# Reading the interface between a minibinder and ribosomal protein bS6

A tryptophan stands out on the strands that form this site, among aliphatic, aromatic and charged neighbors. It belongs to the target, small ribosomal subunit protein bS6 from Bradymonadales.

Target sequence: MPVERQAEYETIYILRPDSADDERSAARDRLEGVVEGRNGHVLKFDEWGQRDLAYEIRDSTTGTRYDRGVYHYYRYIGPNDTVAEVERNLKLLDVVLKFMTIKVDDDLIPEERLARPEEEEPEILPYKGEEE

Starting minibinder, 70 residues: MPRDIYEAIELLEDPDADIEHILRVVKALHEKYEGDEEVAEVVYNLERIAGSPTKTRVRLARRLGDELRQ

Backbone model:
Amino acid sequence: MPVERQAEYETIYILRPDSADDERSAARDRLEGVVEGRNGHVLKFDEWGQRDLAYEIRDSTTGTRYDRGVYHYYRYIGPNDTVAEVERNLKLLDVVLKFMTIKVDDDLIPEERLARPEEEEPEILPYKGEEE
Amino acid sequence: MPRDIYEAIELLEDPDADIEHILRVVKALHEKYEGDEEVAEVVYNLERIAGSPTKTRVRLARRLGDELRQ
């Protein structure tokens, strides 16, 4: 019996540093719903915390300038149209400053991918702070 | 793709690279190439990769470099 093949993606999305906890949770839940609604699977979600941006982002509506953002990481599998829907939803969220997605692999059999142990590495990058 | 883009990718692939230096390089590329749509898109990706934890930064930078050489 042929099985629907899927691809694996990593999406980094960056929220405004002034976003509230419930806004961050809502964004996470919305993206999870997109992936699951397309018969995909979330493999990993990490919160990397507030980090410096290489250059300021200016909100053209308010004039607020952001030199930091709150980094979030999703790793997931899904059918070919999953990434387009994830990114479409990120574009609709006012709290999202930037995002990017990189394809990790394709032509996956979901059951086989889910059976593999996750590579579990704590990716805690300390805030680039001053040592006094 | 300009040489300094590949040099920046190599910098991001270095697990020992200083984050302040990475951010300055990416900022300079953003300013230099804002008028070149194709290169600016790559710089956009470099900026997002630069803020990733070290192992992820190195992995993503390597993938970006490999893709560009295709």

Every structure and outcome here is a computed prediction, and none comes from an experiment. Each step mutates the incumbent, the best design so far, and is compared with it. Mutated positions always belong to the binder.

## Step 1: G to D at position 51

G51, in helix 3, makes a backbone hydrogen bond to target R51. True or false: aspartate here is predicted to favor binding.

Result: False; it is predicted to disfavor binding, and the starting design stays. No reliable pose emerges, so a shortage of room for the side chain is only a guess.

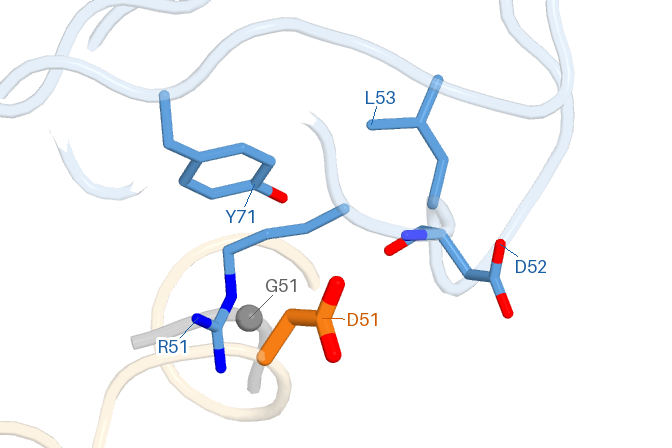
G to D at position 51, with the old residue gray, the new one orange, and target R51, D52, L53 and Y71 blue. The close-ups each come from a single predicted structure, whose polar contacts are dashed; a bond that most other predictions lack is treated as absent in the text.

## Step 2: L to A at position 23, R to I at position 48

L23, in helix 2, rests on target A54. R48, in helix 3, lies against target K98, F99 and M100, near the lysine's like charge, and hydrogen-bonds to the F99 backbone. Suppose both mutations are present. Would predicted binding be poorer?

Result: No, far better, and this variant becomes the incumbent. A23 still touches A54. I48 keeps the packing, reaches target I12 and I14, and makes a backbone hydrogen bond to target Y71. Filling a hydrophobic patch while removing repulsion probably helps, though neither mutation is tested alone.

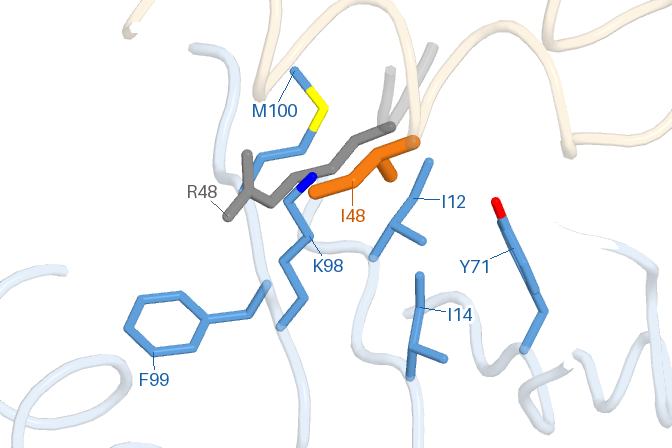
R to I at position 48, with target I12, I14, Y71, K98, F99 and M100.

## Step 3: G to Q at position 51, K to R at position 55

G51 bonds through its backbone to target R51, and K55, in helix 4, touches target E121. Is this version predicted to bind better than the incumbent?

Result: No, it is a poorer binder in the model. Q51 keeps the bond and meets target L53 and Y71, while R55 forms a salt bridge with E121. These added contacts do not explain the loss, but step 1 casts suspicion on replacing the glycine.

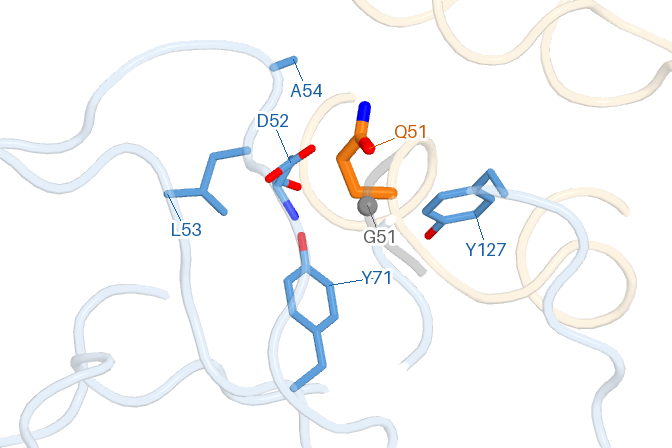
G to Q at position 51, with target D52, L53, A54 and Y71.

## Step 4: S to Q at position 52, R to V at position 63

Loop residue S52 sits against target W48, and R63, in helix 4, against target I102 and V104. Is the variant a predicted improvement or a regression?

Result: A large predicted regression. Without a trustworthy pose, the damage cannot be traced to either mutation.

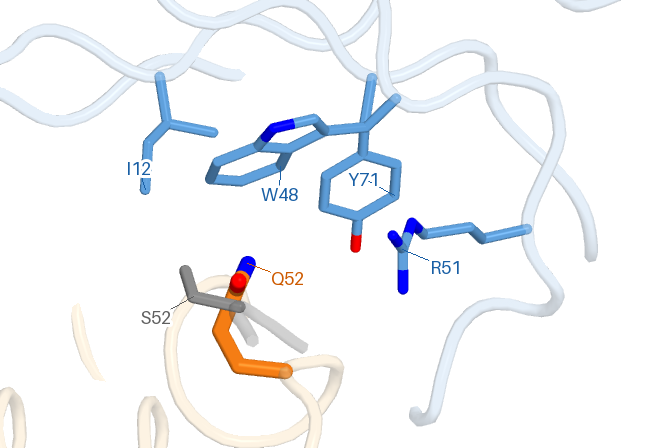
S to Q at position 52, with target I12, W48, R51 and Y71.

## Step 5: E to N at position 47

E47, in helix 3, hydrogen-bonds to target Y55, packs against it and I57, and forms a salt bridge with target K98. Does asparagine improve predicted recognition?

Result: No; predicted recognition is about the same, and the incumbent stays. N47 contacts target L53, A54 and Y55, bonding to the backbone of the last two, which may offset the lost salt bridge.

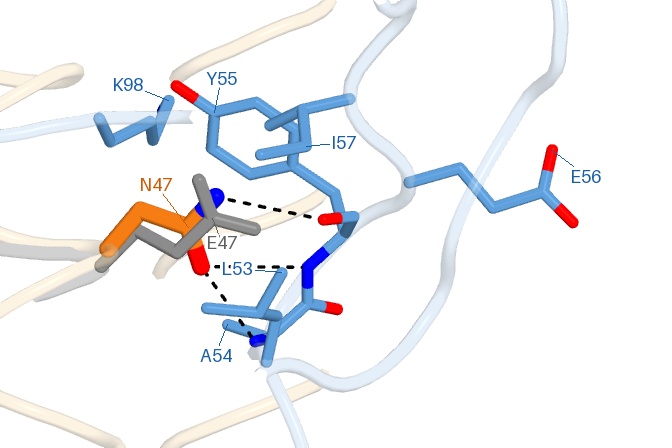
E to N at position 47, with target L53, A54, Y55 and K98.

## Step 6: A to I at position 17, V to Y at position 26

Loop residue A17 has no lasting target contact, while V26, in helix 2, leans on target A54 and Y55. Does the variant gain or lose predicted affinity?

Result: Neither; predicted affinity is essentially unchanged. I17 finds no steady partner and Y26 only grazes A54 and Y55, suggesting that both positions are peripheral.

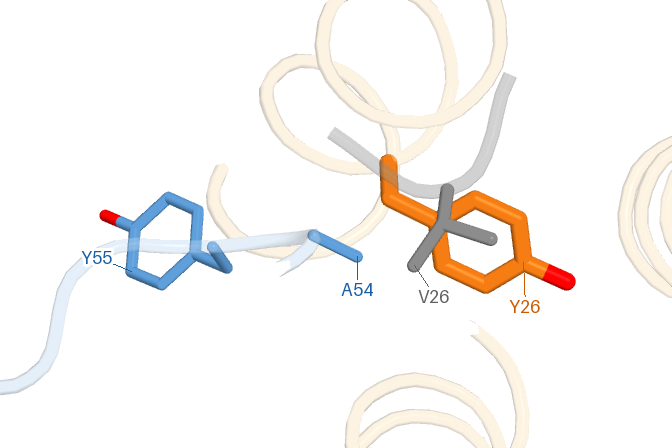
V to Y at position 26, with target A54 and Y55.

## Step 7: P to M at position 15, P to K at position 53

Both prolines lie in loops, P15 without a steady contact and P53 against target W48 and R51. True or false: these mutations are expected to favor binding.

Result: False; modelled binding is about the same. M15 stays unengaged, and K53 retains the contact with W48, which may be enough here.

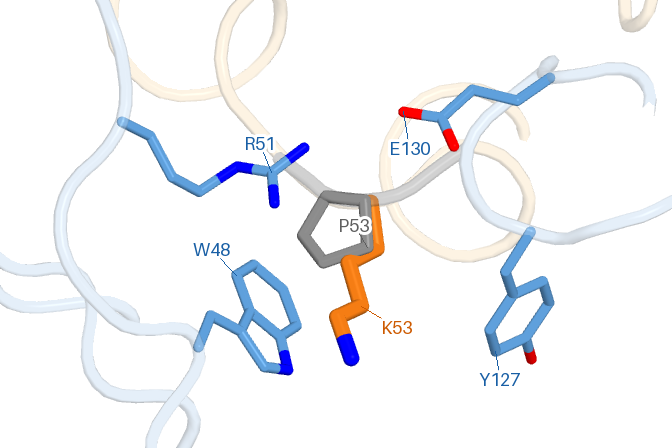
P to K at position 53, with target W48 and R51.

## Step 8: I to D at position 48

I48 nestles among target I12, I14, K98, F99 and M100. Suppose aspartate takes its place. Would predicted binding be poorer?

Result: Yes, far poorer in the prediction. D48 forms a salt bridge with K98 but loses I12, I14, F99 and the bond to target Y71. An ion pair apparently cannot repay the lost hydrophobic packing.

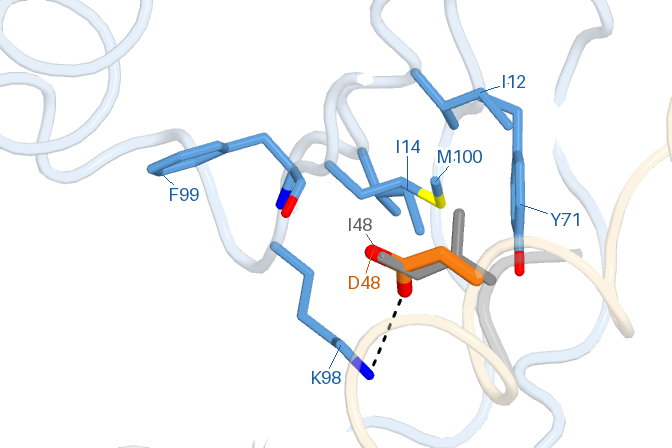
I to D at position 48, with target I12, I14, K98 and M100.

## Step 9: E to R at position 47

E47 engages target Y55 and I57 and pairs with target K98. Is the arginine version predicted to be a better binder than the incumbent?

Result: No, it is predicted to be much poorer. R47 keeps the packing and bonds to the backbone of target Y55 and E56, but puts a positive charge beside K98. Since neutral asparagine is tolerated, repulsion is a likelier cause than the missing salt bridge.

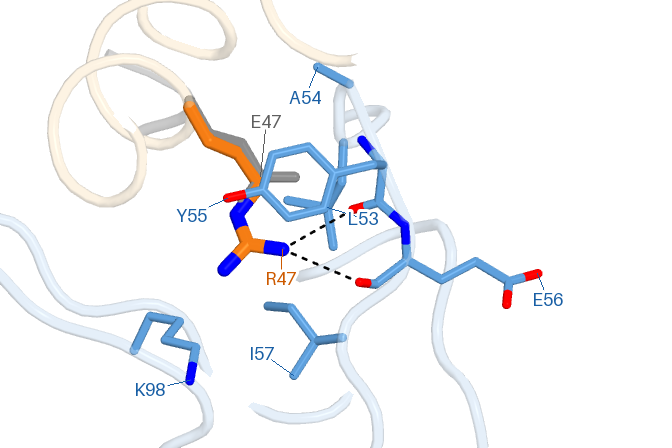
E to R at position 47, with target Y55, E56, I57 and K98.

## Step 10: T to D at position 56

T56, in helix 4, rests on target W48. In terms of predicted binding, is aspartate an improvement or a regression?

Result: A predicted improvement, and the new incumbent. D56 still touches W48, while binder R63 gains salt bridges with target E10 and E121 and approaches the like charge of target R75. The benefit may be electrostatic and indirect, as the aspartate's own contact does not explain it.

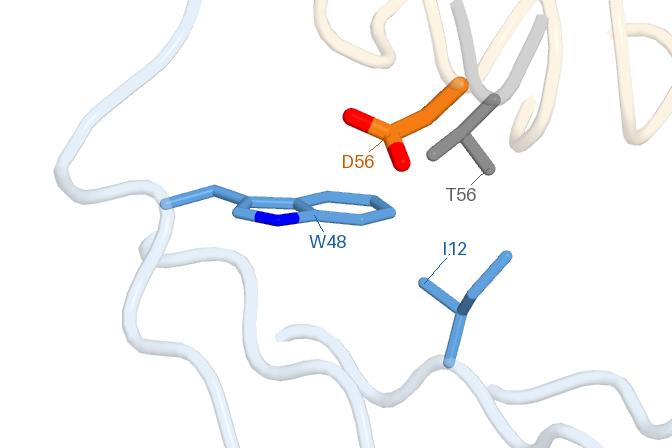
T to D at position 56, with target I12 and W48.

## Step 11: P to E at position 53, R to K at position 63

P53 contacts target W48 and R51. R63 bridges target E10 and E121 and lies across I102 and V104. Do these mutations improve modelled recognition?

Result: No, modelled recognition worsens sharply. E53 merely brushes R51, and both it and binder S52 lose W48. K63 keeps E10 and I102 but gives up E121 and V104. Either set of losses could be responsible.

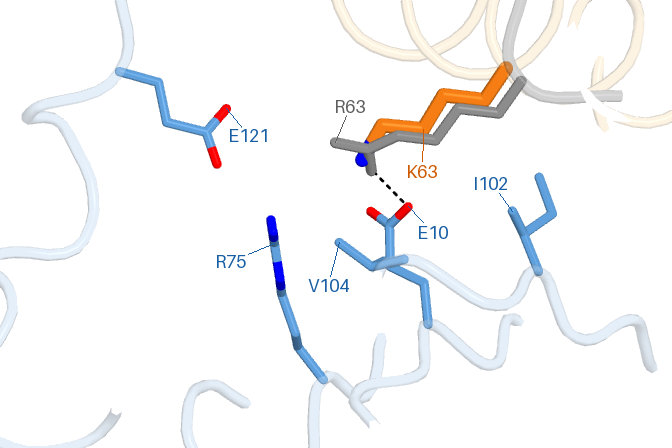
R to K at position 63, with target E10, R75, I102, V104 and E121.

## Step 12: K to E at position 55

In the incumbent, K55 lies against target E123. Does reversing its charge gain or lose predicted affinity?

Result: Neither; predicted affinity holds about level. E55 also touches E123, so charge seems to matter little here.

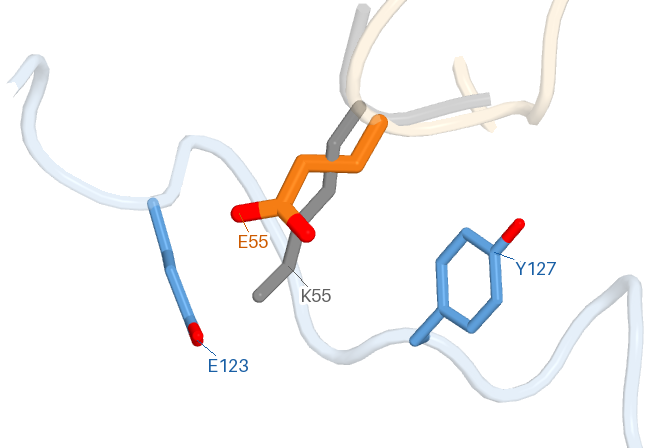
K to E at position 55, with target E123 and Y127.

## Step 13: L to V at position 60

L60, in helix 4, packs against target I12 and I102. True or false: valine is predicted to favor binding.

Result: False; predicted binding is about the same. V60 only skims target E10, I12, M100 and I102, but binder L64 now reaches I102, perhaps compensating for the shorter side chain.

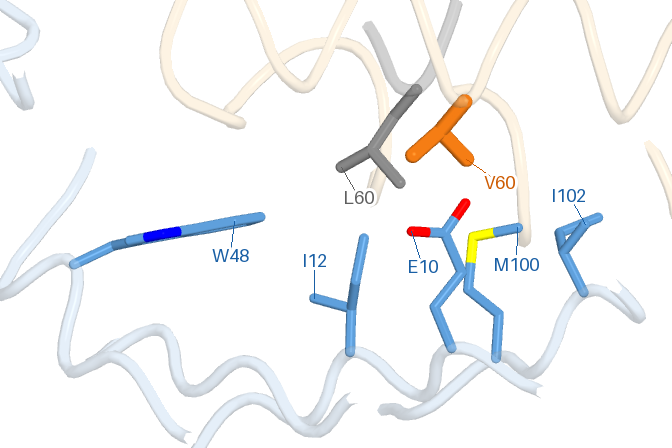
L to V at position 60, with target E10, I12, M100 and I102.

## Step 14: D to E at position 66, E to L at position 67

In helix 4, D66 has no stable target partner, and E67 lightly touches target I102 and K103. Suppose both are mutated. Would predicted binding be poorer?

Result: No, it is computed to be about as good as before. E66 remains unengaged and L67 makes the same faint contacts, as befits the edge of an interface.

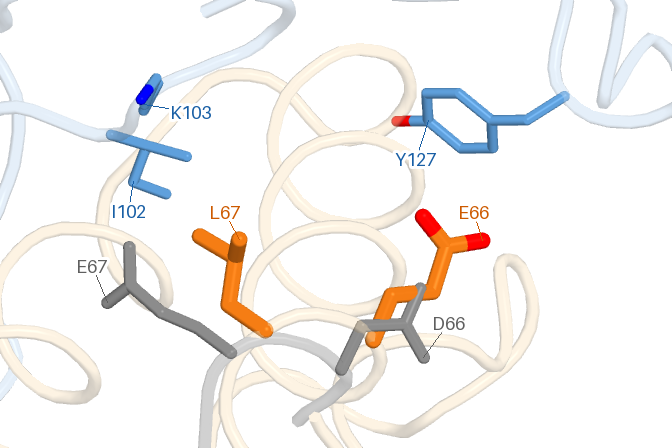
D to E at position 66 and E to L at position 67, with target I102, K103 and Y127.

## Step 15: I to K at position 48

I48 covers target I12, I14, K98, F99 and M100 and bonds through its backbone to Y71. Is the lysine version expected to outdo the incumbent?

Result: No, it is expected to bind far more weakly. K48 retains only I14, K98 and M100, and binder E47 loses its salt bridge with K98. This largely hydrophobic patch appears to reject either charge.

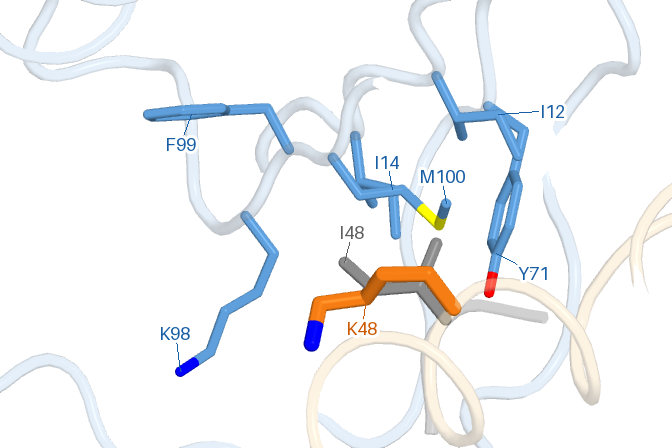
I to K at position 48, with target I12, I14, Y71, K98, F99 and M100.

## Step 16: L to E at position 60

L60 sits on target I12 and I102. Is glutamate a predicted improvement or a regression?

Result: A large predicted regression. E60 keeps only I102, the pose shifts, and binder I48 loses target I14 and Y71, while new contacts form at target Y127 and K128. Given that valine is tolerated, a charge against hydrophobic side chains is the likely problem.

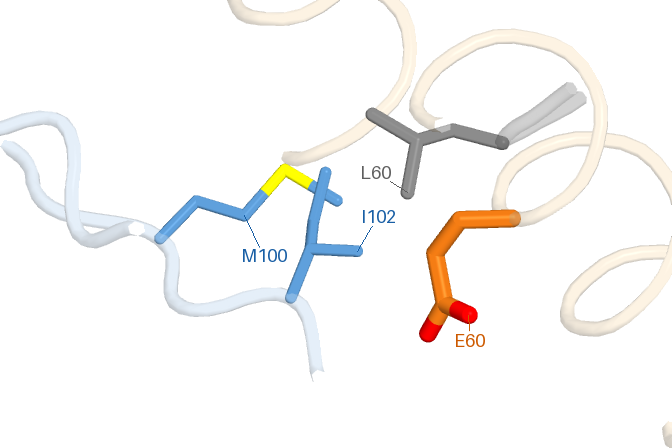
L to E at position 60, with the old binder laid onto the new pose beside target M100 and I102.

## Step 17: A to V at position 23, E to R at position 47

A23 now scarcely reaches target A54, while E47 contacts target Y55 and pairs with K98. Does the combination improve predicted recognition?

Result: No, predicted recognition is far worse. V23 settles against A54 and R47 bonds to target Y55 and E56, but the arginine again sits near K98. Step 9 suggests that this mutation alone could account for the drop.

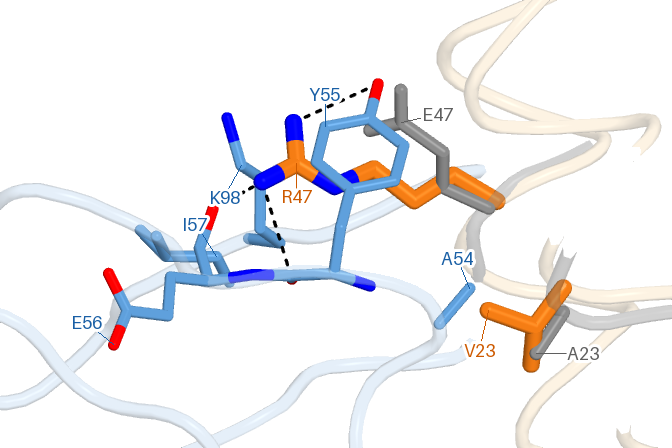
A to V at position 23 and E to R at position 47, with target A54, Y55, E56 and K98.

## Step 18: P to W at position 53

P53 rests against target W48 and R51. Does the tryptophan variant gain or lose predicted affinity?

Result: It loses a great deal of predicted affinity. W53 touches the same residues, and binder R63 loses its bridge to target E121, as it does harmlessly in step 13. The contacts leave the outcome unexplained, though the bulky ring may strain the loop.

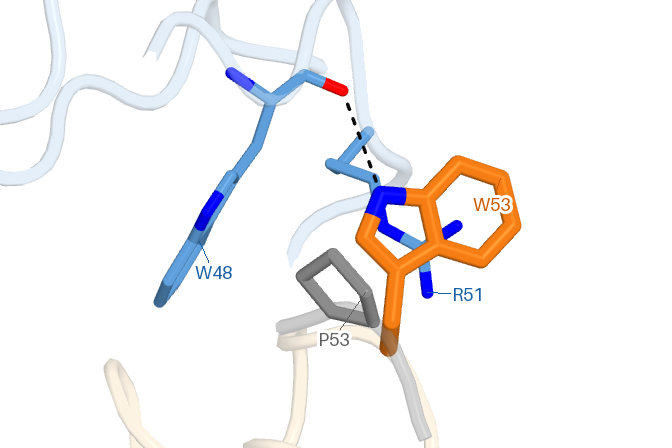
P to W at position 53, with target W48 and R51.

## Step 19: G to Y at position 51, R to A at position 59

G51 bonds to target R51. R59, in helix 4, pairs with target E10 and hydrogen-bonds to Y73, close to R75. True or false: these mutations are predicted to favor binding.

Result: False; they are predicted to disfavor it. Y51 keeps the backbone bond and meets target D52 and A54, but A59 has no steady contact and the pose shifts. Added bulk or the lost arginine could each contribute.

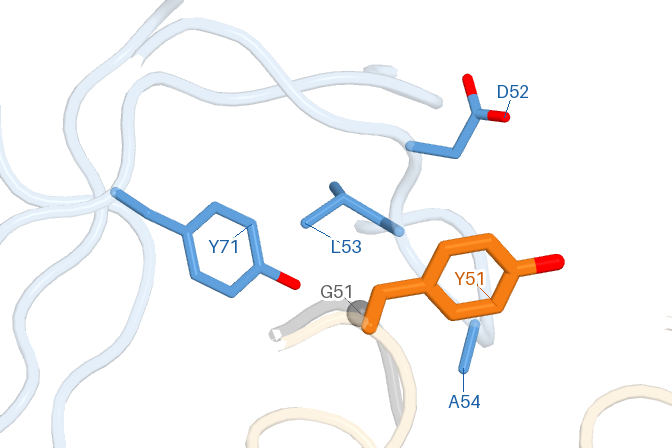
G to Y at position 51, with target D52, L53, A54 and Y71.

## The best design and what the target wants

The best design comes from step 10 and is predicted to bind far better than the start. It carries L to A at position 23, R to I at position 48 and T to D at position 56.

Final sequence: MPRDIYEAIELLEDPDADIEHIARVVKALHEKYEGDEEVAEVVYNLEIIAGSPTKDRVRLARRLGDELRQ

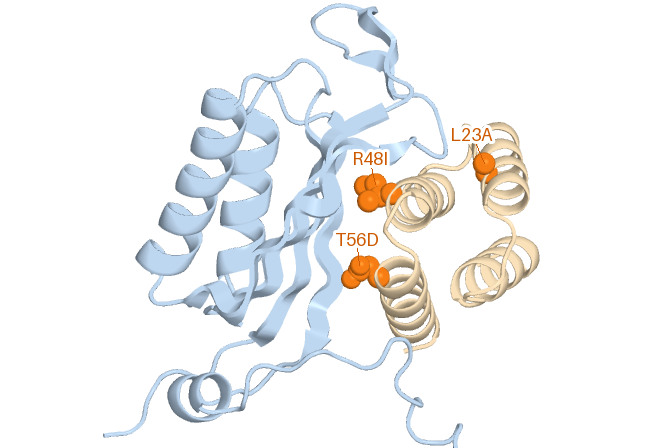
The whole final complex, with the target pale blue, the binder pale orange and side chains that differ from the start as orange spheres.

The predictions favor a hydrophobic center: isoleucine at binder position 48, over target I12, I14, F99 and M100, and leucine or valine at position 60, near target I102. Beside target K98, position 47 accepts glutamate or asparagine.

Around target W48 and R51, they favor binder G51, S52, P53 and D56, although lysine appears tolerable at 53. Binder R59 and R63 supply salt bridges to target E10 and seem worth keeping, but like S52 they are never mutated alone. Positions 26, 55, 66 and 67 look permissive.

The predictions disfavor either charge at position 48, glutamate at 60, arginine at 47, tryptophan at 53 and replacing the glycine at 51.